User: The target is the right origin-binding protein from Enterobacterales: MTNEDIFFIEELIEWVEIHLETRPNLDEVARISGYSKWHLQRKFKRITGIQLATYIRSRILTRAAVALRITHRSIIDISDELGFDSQQTFTRMFKQRFWHHAESLPFHG

The starting nanobody, numbered sequentially along its chain, is: QVQLVESGGGSVQAGGSLRLSCAASGNVSIIKLMGWFRQGPGKEREGVASIYTRDGRTYYTDSVKGRFTISQDNAKNTIYLQMNSLKPEDTAMYFCAGKTLVGGNRLNPNTYDYWGRGTQVTVSS

Predicted complex (target, then binder):
């Protein structure tokens, strides 16, 4: 594990935060970075302990959770802002991440 | 968002020197690596040199090492390419480019997001 690798992962994390609304995927990150998808995932996991795809998904859903709590925006609007193809896909992923709450989802409208 | 404008191209005899400039404007803070690329007649675009905007580390293709020097002036958002000992083989359209995320292959044109329009360099024998 080199300083170069740590620096790249820090830059990648920043890049993901800036581009969350485009819902970046492994193909796009690989193309932009100049690494193969396999090398990119392996490098990210070795340094952070988690899969890059899992990290990106978690960041998207966390941003959605904050937006729902703070802004009273509809699930449809937040799903669209975060680049999901359908509200049903977003709702399923969101419930899987946060269904531990005993209460109903905060975006009943 | 980011605009790149090259200048300094021209004609020179073999053995001569030229200095290219590329000024960046707009949202320049997103650019992490800048580079020079060139494309000769009937050839594919190839990397020449690149420089990290944050710390000034540089990369060069083998054919220009010892002859070309990339540098930057971050106060002016400008990079330079000092080209010494020019050869007819260096004749090409030279492009400035910017890259927002830097992993492997710092000289691969397909990984760069922003491009200038190019400046012609012609080296006569």
């Amino acid at each position: 594990m080199t300083n170069e690798d740590i620096f790249f992962i820090e830059e990648l994390i920043e890049w993901v935060e800036i581009h969350l609304e485009t819902r970046p995927n492994l193909d796009e990150v690989a193309r932009i970075s100049g690494y193969s998808k396999w090398h990119l995932q392996r490098k990210f996991k070795r340094i952070t302990g988690i899969q890059l795809a899992t990290y990106i998904r978690s960041r998207i859903l966390t941003r959605a959770a904050v937006a729902l709590r703070i802004t009273h925006r509809s699930i449809i609007d937040i799903s669209d802002e975060l680049g999901f193809d359908s509200q049903q896909t977003f709702t399923r992923m969101f419930k899987q991440r946060f269904w531990h709450h005993a209460e109903s989802l905060p975006f009943h409208g | 968002q980011v605009q790149l404008v090259e200048s300094g191209g021209g004609s020179v005899q073999a053995g001569g020197s030229l200095r290219l400039s590329c000024a960046a404007s707009g949202n320049v803070s997103i650019i992490k690596l800048m580079g020079w690329f060139r494309q000769g007649p009937g050839k594919e675009r190839e990397g020449v040199a690149s420089i990290y905007t944050r710390d000034g580390r540089t990369y060069y293709t083998d054919s220009v090492k010892g002859r070309f020097t990339i540098s930057q002036d971050n106060a002016k958002n400008t990079i330079y390419l000092q080209m010494n000992s020019l050869k007819p083989e260096d004749t090409a359209m030279y492009f400035c480019a910017g890259k927002t995320l830097v992993g492997g292959n710092r000289l691969n044109p397909n990984t760069y997001d922003y491009w200038g329009r190019g400046t012609q360099v012609t080296v006569s024998s």

All structures and binding outcomes here are computed predictions, not measurements.

The first mutation is N110→E in CDR3. The starting design has no reliable pose, so N110 has no contacts to name. Does predicted binding go down?

Advisor: No, it stays about level. The variant cannot be placed confidently on the target either, so it says little about this position. The starting design remains the parent sequence.

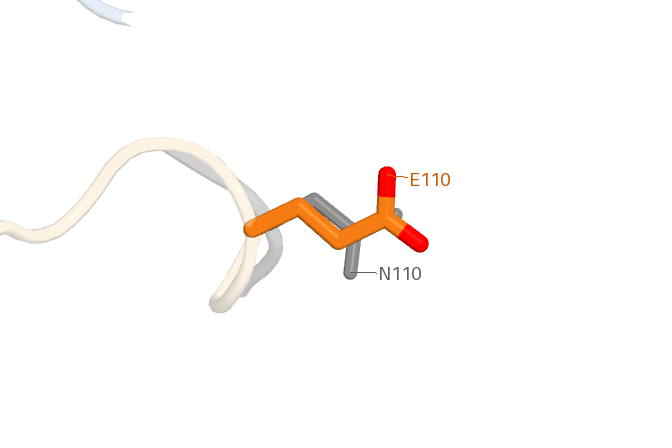
N110→E, with the old side chain gray and the new one orange; target residues, blue in the close-ups, are too distant to appear here. In every panel, a dashed line is a polar contact in that particular model; the description keeps to bonds found in a majority of the models.

User: T100 is also in CDR3, with no assignable contacts. Is T100→V predicted to bind better, worse or the same as the parent sequence?

Advisor: Worse. Valine keeps threonine's branched shape but replaces its hydroxyl with a methyl. The hydroxyl may matter, though neither sequence has a dependable pose to show it. T100 stays.

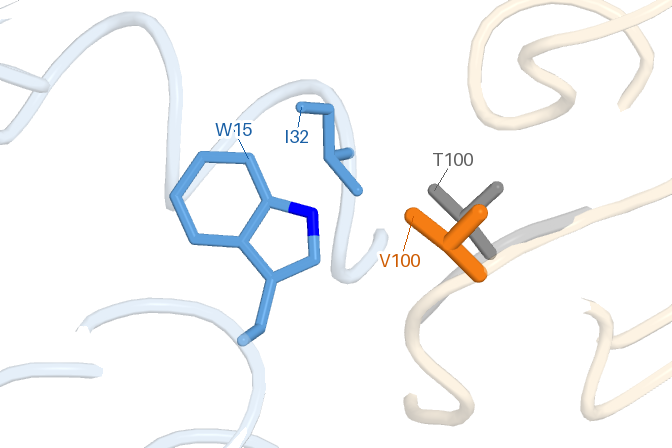
T100→V, shown with target W15 and I32.

User: Does G104→D, at another CDR3 position with no established contacts, undermine predicted binding?

Advisor: No, it improves it, and a confident pose appears. D104 forms a backbone-to-backbone hydrogen bond with target S33 and rests against target Y35, in the loop just past a helix. Aspartate is less flexible than glycine and may hold CDR3 in a shape that suits this pairing. This variant becomes the parent sequence.

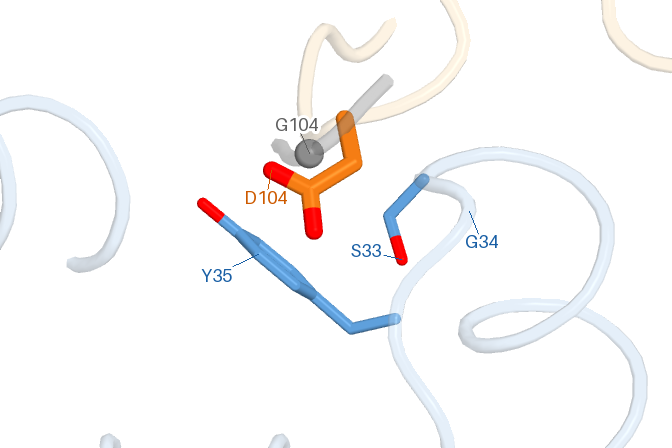
G104→D, shown with target S33, G34 and Y35.

User: In that pose, L101 of CDR3 lies against target F8, E11, L12, W15 and I32. Does L101→Y lower the predicted binding?

Advisor: Yes, sharply, and the pose becomes uncertain. Leucine sits in a largely hydrophobic patch formed by two target helices. Tyrosine's long, rigid ring and polar tip probably cannot fit the same space. L101 is kept.

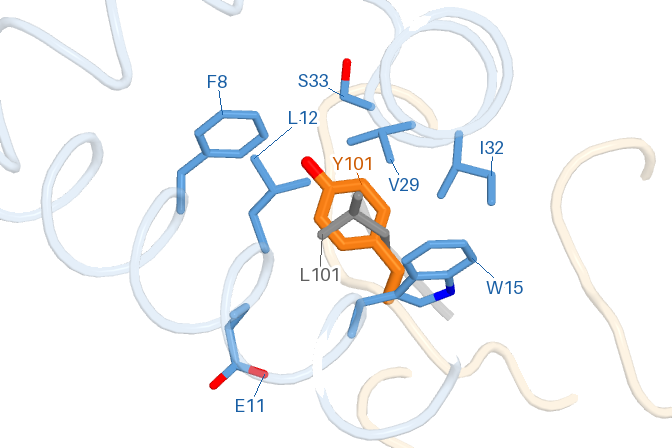
L101→Y, shown with target residues including F8, L12, W15 and I32.

User: The nanobody's K32, in CDR1, touches target E11 and forms a salt bridge with target E14. How does K32→Y compare with the parent sequence?

Advisor: It is predicted to bind worse, with no trustworthy pose. Tyrosine removes a positive charge facing two glutamates, which plausibly explains the loss. K32 stays.

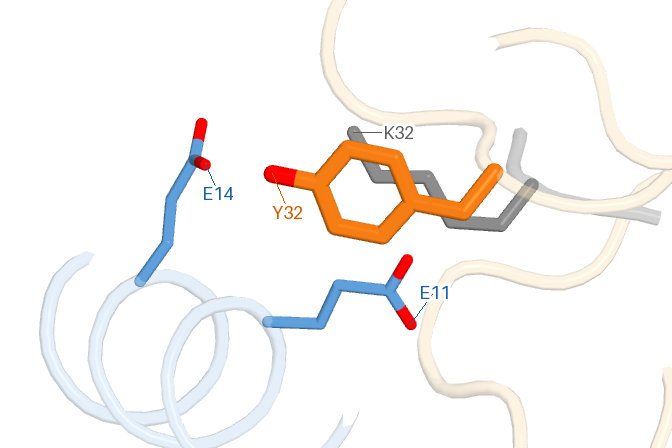
K32→Y, shown with target E11 and E14.

User: G103 in CDR3 makes a backbone-to-backbone hydrogen bond with target S33. Does G103→T undermine what the parent sequence does well?

Advisor: Yes, predicted binding weakens, and the model no longer settles on a pose. Glycine can approach closely and adopt backbone angles that a branched residue resists, so threonine may crowd the target or distort the loop. Glycine is retained.

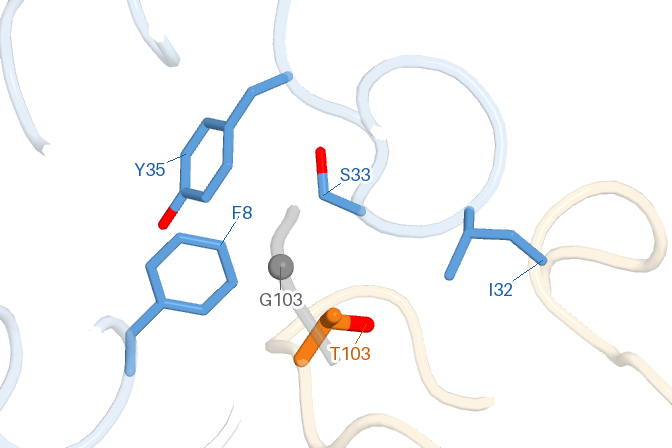
G103→T, shown with target F8, I32, S33 and Y35.

User: N105 of CDR3 rests on target G34. After N105→D, does predicted binding fall?

Advisor: No, it holds about steady. D105 only grazes target S33. The two side chains are similar in size, and the added charge has no evident partner, which may be why little changes. The parent sequence keeps N105.

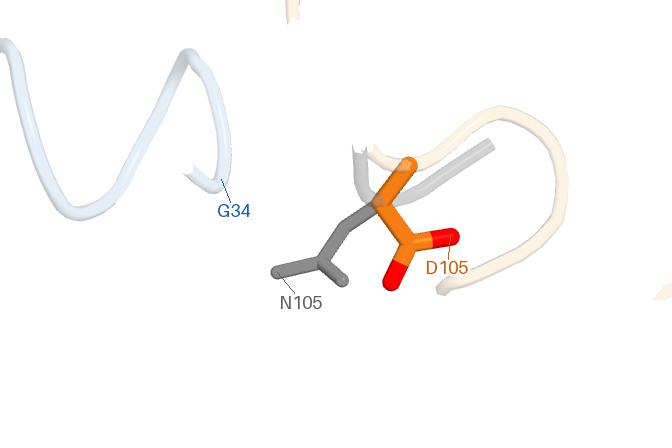
N105→D, shown with target G34.

User: N110 now makes a hydrogen bond through its backbone to target R31. Is N110→D expected to be better, worse or the same?

Advisor: Better. D110 keeps that bond, while the nanobody's N105 leaves target G34, settles against S33 and hydrogen-bonds to the target backbone at R31 and S33. A negative charge near arginine could help, but D110 shows no salt bridge, so the gain may instead reflect the loop's adjustment. The mutation joins the parent sequence.

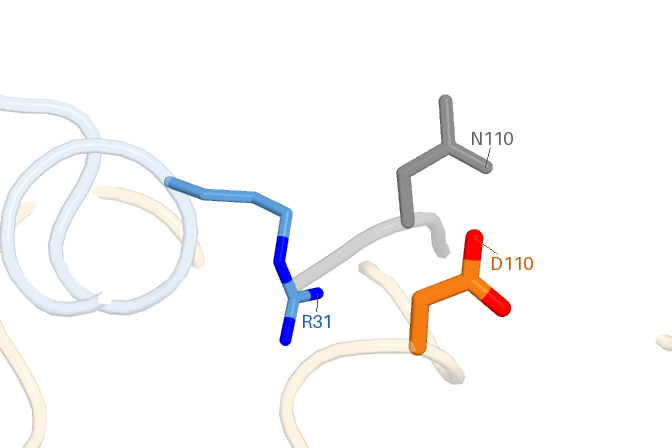
N110→D, shown with target R31.

User: K99 in CDR3 hydrogen-bonds to the backbone of target I32. Does K99→R weaken the modelled interaction?

Advisor: No, it strengthens it greatly. R99 bonds to the backbone of both I32 and S33 and also lies against I32. Arginine's broad guanidinium group can donate to several carbonyls at once, which likely suits the exposed backbone at this helix end.

Other nanobody residues shift too. L101 reaches target S33, D113 gains a salt bridge with target R31, and N105 returns to target G34, giving up its contacts with R31 and S33. R99 is carried forward.

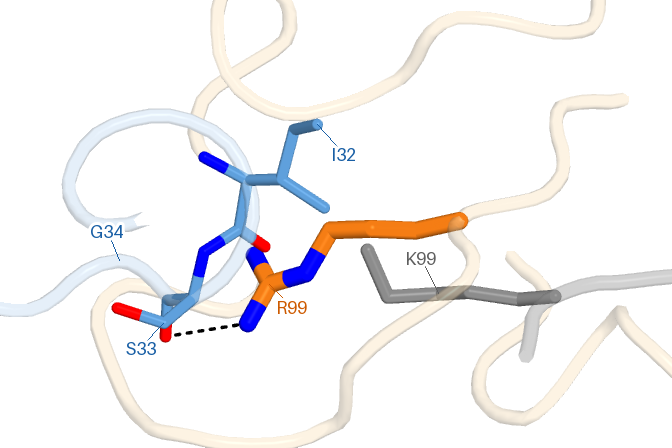
K99→R, shown with target I32, S33 and G34.

User: G103 now only brushes target F8, S33 and Y35. Does G103→E reduce predicted binding?

Advisor: Yes, by a large margin, and no reliable pose remains. Light contact need not mean spare room. As with threonine, the likely problem is adding a side chain where the loop needs glycine's size or flexibility. G103 stays.

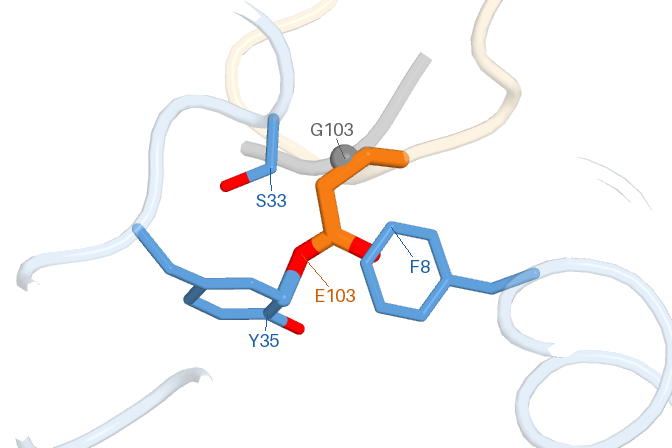
G103→E, shown with target F8, S33 and Y35.

User: In the current parent sequence, L101 contacts target L12, W15, I32 and S33. Is L101→Y better, worse or the same in this setting?

Advisor: Far worse in the prediction, and again without a credible pose. The changes elsewhere in CDR3 apparently make no room for the ring, which suggests that the limit comes from the target's patch itself. Leucine remains.

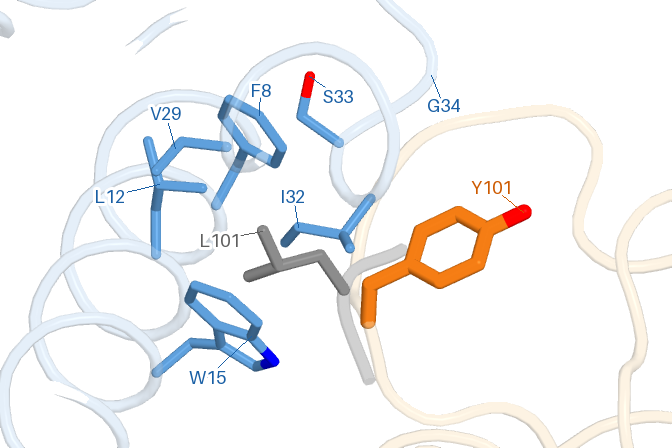
L101→Y, shown with target residues including L12, W15, I32 and S33.

User: V102 in CDR3 makes only glancing contact with target E11 and S33. Does V102→S undermine the parent sequence?

Advisor: No, it adds to the predicted binding. S102 hydrogen-bonds to target E11 through both its backbone and its side chain. Valine offers a carboxylate little, whereas a small hydroxyl can donate to it, which probably accounts for the gain. This variant is the new parent sequence.

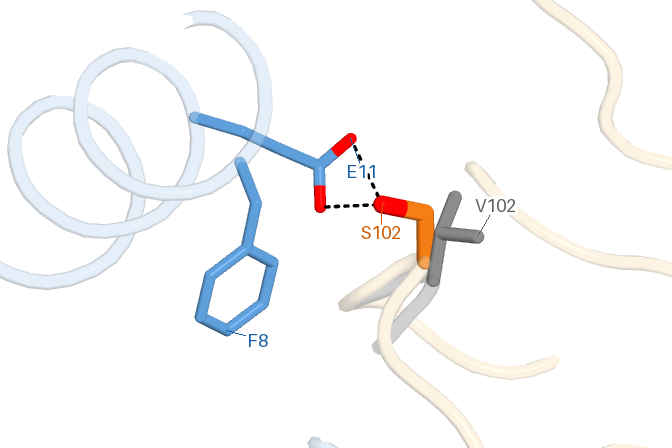
V102→S, shown with target F8 and E11.

User: L101 now nestles among target F8, E11, L12, W15, I32 and S33. With L101→K, does predicted binding go down?

Advisor: Yes, steeply, and the placement becomes unreliable. Although target E11 is nearby, the patch is mostly nonpolar. Lysine would probably have to bury its charge while losing leucine's branched fit. The parent sequence is unchanged.

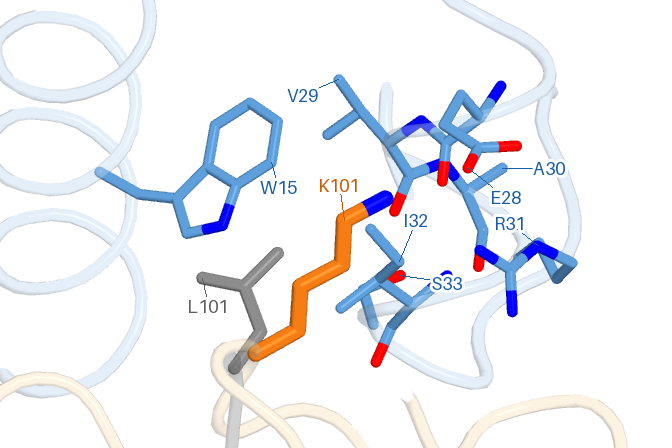
L101→K laid onto the parent sequence's pose, with target residues including W15, V29, I32 and S33.

User: D110 has its backbone hydrogen bond to target R31. Is D110→F predicted to be better, worse or the same?

Advisor: About the same. F110 preserves the backbone bond and lays its ring against R31. That packing may offset whatever aspartate contributes, or the side chain may matter little by now. Either way, a negative charge does not appear essential here. D110 stays in the parent sequence.

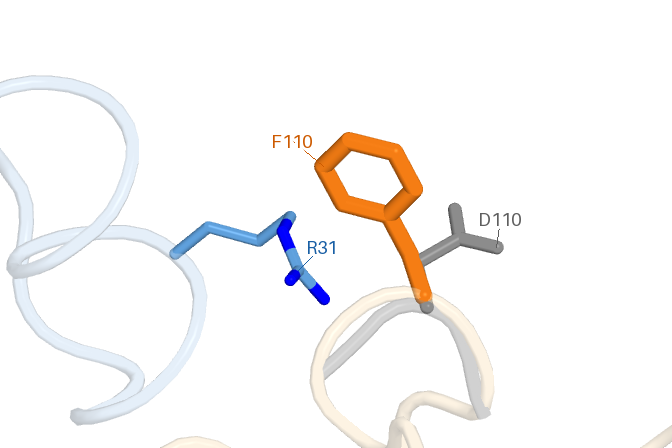
D110→F, shown with target R31.

User: Does L101→I undermine predicted binding, with leucine still touching target F8, E11, L12, W15, I32 and S33?

Advisor: Yes, severely. I101 keeps those contacts except E11. Elsewhere on the nanobody, R99 loses its bond to the backbone of target S33, and D113 moves away from the like-charged target E28.

The contact changes look modest for so large a drop. Isoleucine branches closer to the backbone, which may spoil the fit and nudge the loop. Hydrophobicity alone seems insufficient, and leucine is kept.

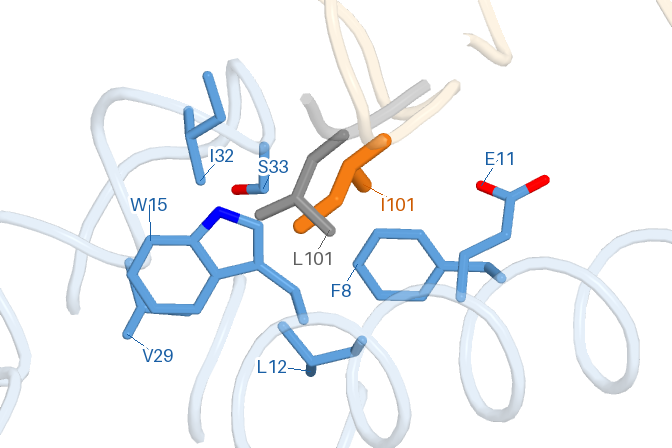
L101→I, shown with target residues including F8, E11, L12, W15 and I32.

User: R57 in CDR2 forms a salt bridge with target E4. Does predicted binding drop after R57→Y?

Advisor: No, it is roughly unchanged, even though Y57 makes no lasting contact with the target. The salt bridge probably contributes little, as is common for exposed ion pairs that compete with water. With no gain, the parent sequence retains R57.

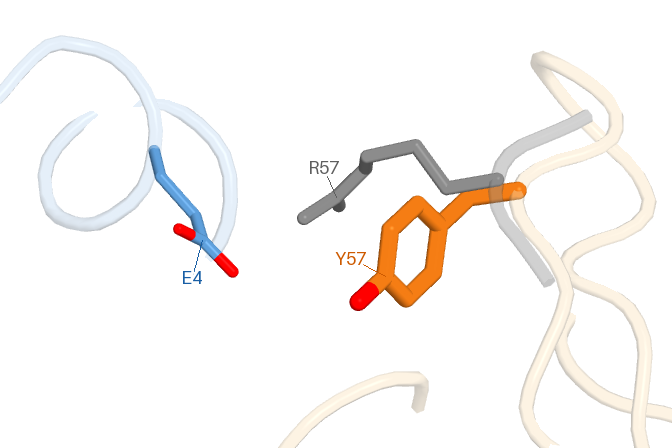
R57→Y, shown with target E4.

User: The nanobody's K32 now touches only target E11. Is K32→R expected to bind better, worse or the same?

Advisor: Much the same. R32 keeps the E11 contact and forms a salt bridge with target E14, while the nanobody's R99 stops packing against target I32. Given the earlier loss with tyrosine, this position seems to prefer a positive charge, with either residue able to supply it. K32 stays.

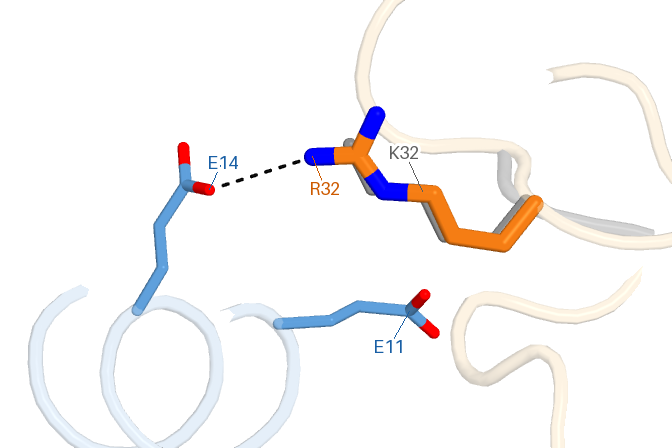
K32→R, shown with target E11 and E14.

User: G103 still lies lightly against target F8, S33 and Y35. Does G103→K undermine the parent sequence?

Advisor: Yes, predicted binding falls a long way, and the pose is no longer dependable. Neutral, negative and positive replacements all lose here, which points to space or backbone shape more than charge. Glycine is kept.

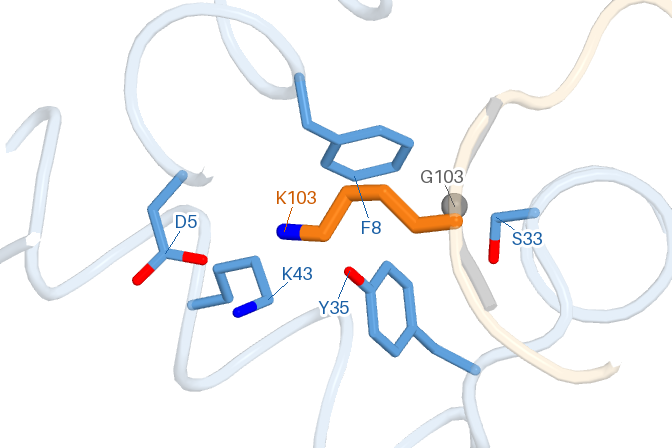
G103→K laid onto the parent sequence's pose, with target D5, F8, S33, Y35 and K43.

User: Which design is best overall, and what does this target want from a binder?

Advisor: The best design carries K99→R, V102→S, G104→D and N110→D. It has a confident modelled interface and is predicted to bind far better than the start.

Its sequence is: QVQLVESGGGSVQAGGSLRLSCAASGNVSIIKLMGWFRQGPGKEREGVASIYTRDGRTYYTDSVKGRFTISQDNAKNTIYLQMNSLKPEDTAMYFCAGRTLSGDNRLNPDTYDYWGRGTQVTVSS

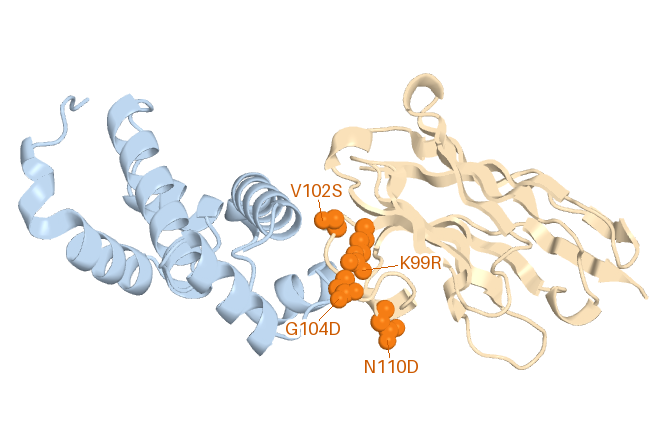
The final complex, with the target pale blue, the nanobody pale orange and the side chains that differ from the start as orange spheres.

The predictions favor an interface carried mainly by CDR3, with leucine at 101 fitted against target F8, L12, W15 and I32. Around it they favor well-placed hydrogen bonds: arginine at 99 to the target backbone at I32 and S33, a small hydroxyl at 102 to target E11, and aspartate at 104, pairing its backbone with target S33 and resting on Y35. T100 hydrogen-bonds to target W15 in the final model, which may explain why valine fares worse there.

Further out, the predictions favor lysine or arginine at nanobody position 32, facing target E11 and E14. Target R31 meets the nanobody's D110, T111 and D113, and position 110 accepts phenylalanine about as well as aspartate. Positions 57 and 105 also tolerate the replacements tried.

What the predictions most disfavor is an aromatic, charged or differently branched residue at 101, and a side chain in place of the glycine at 103.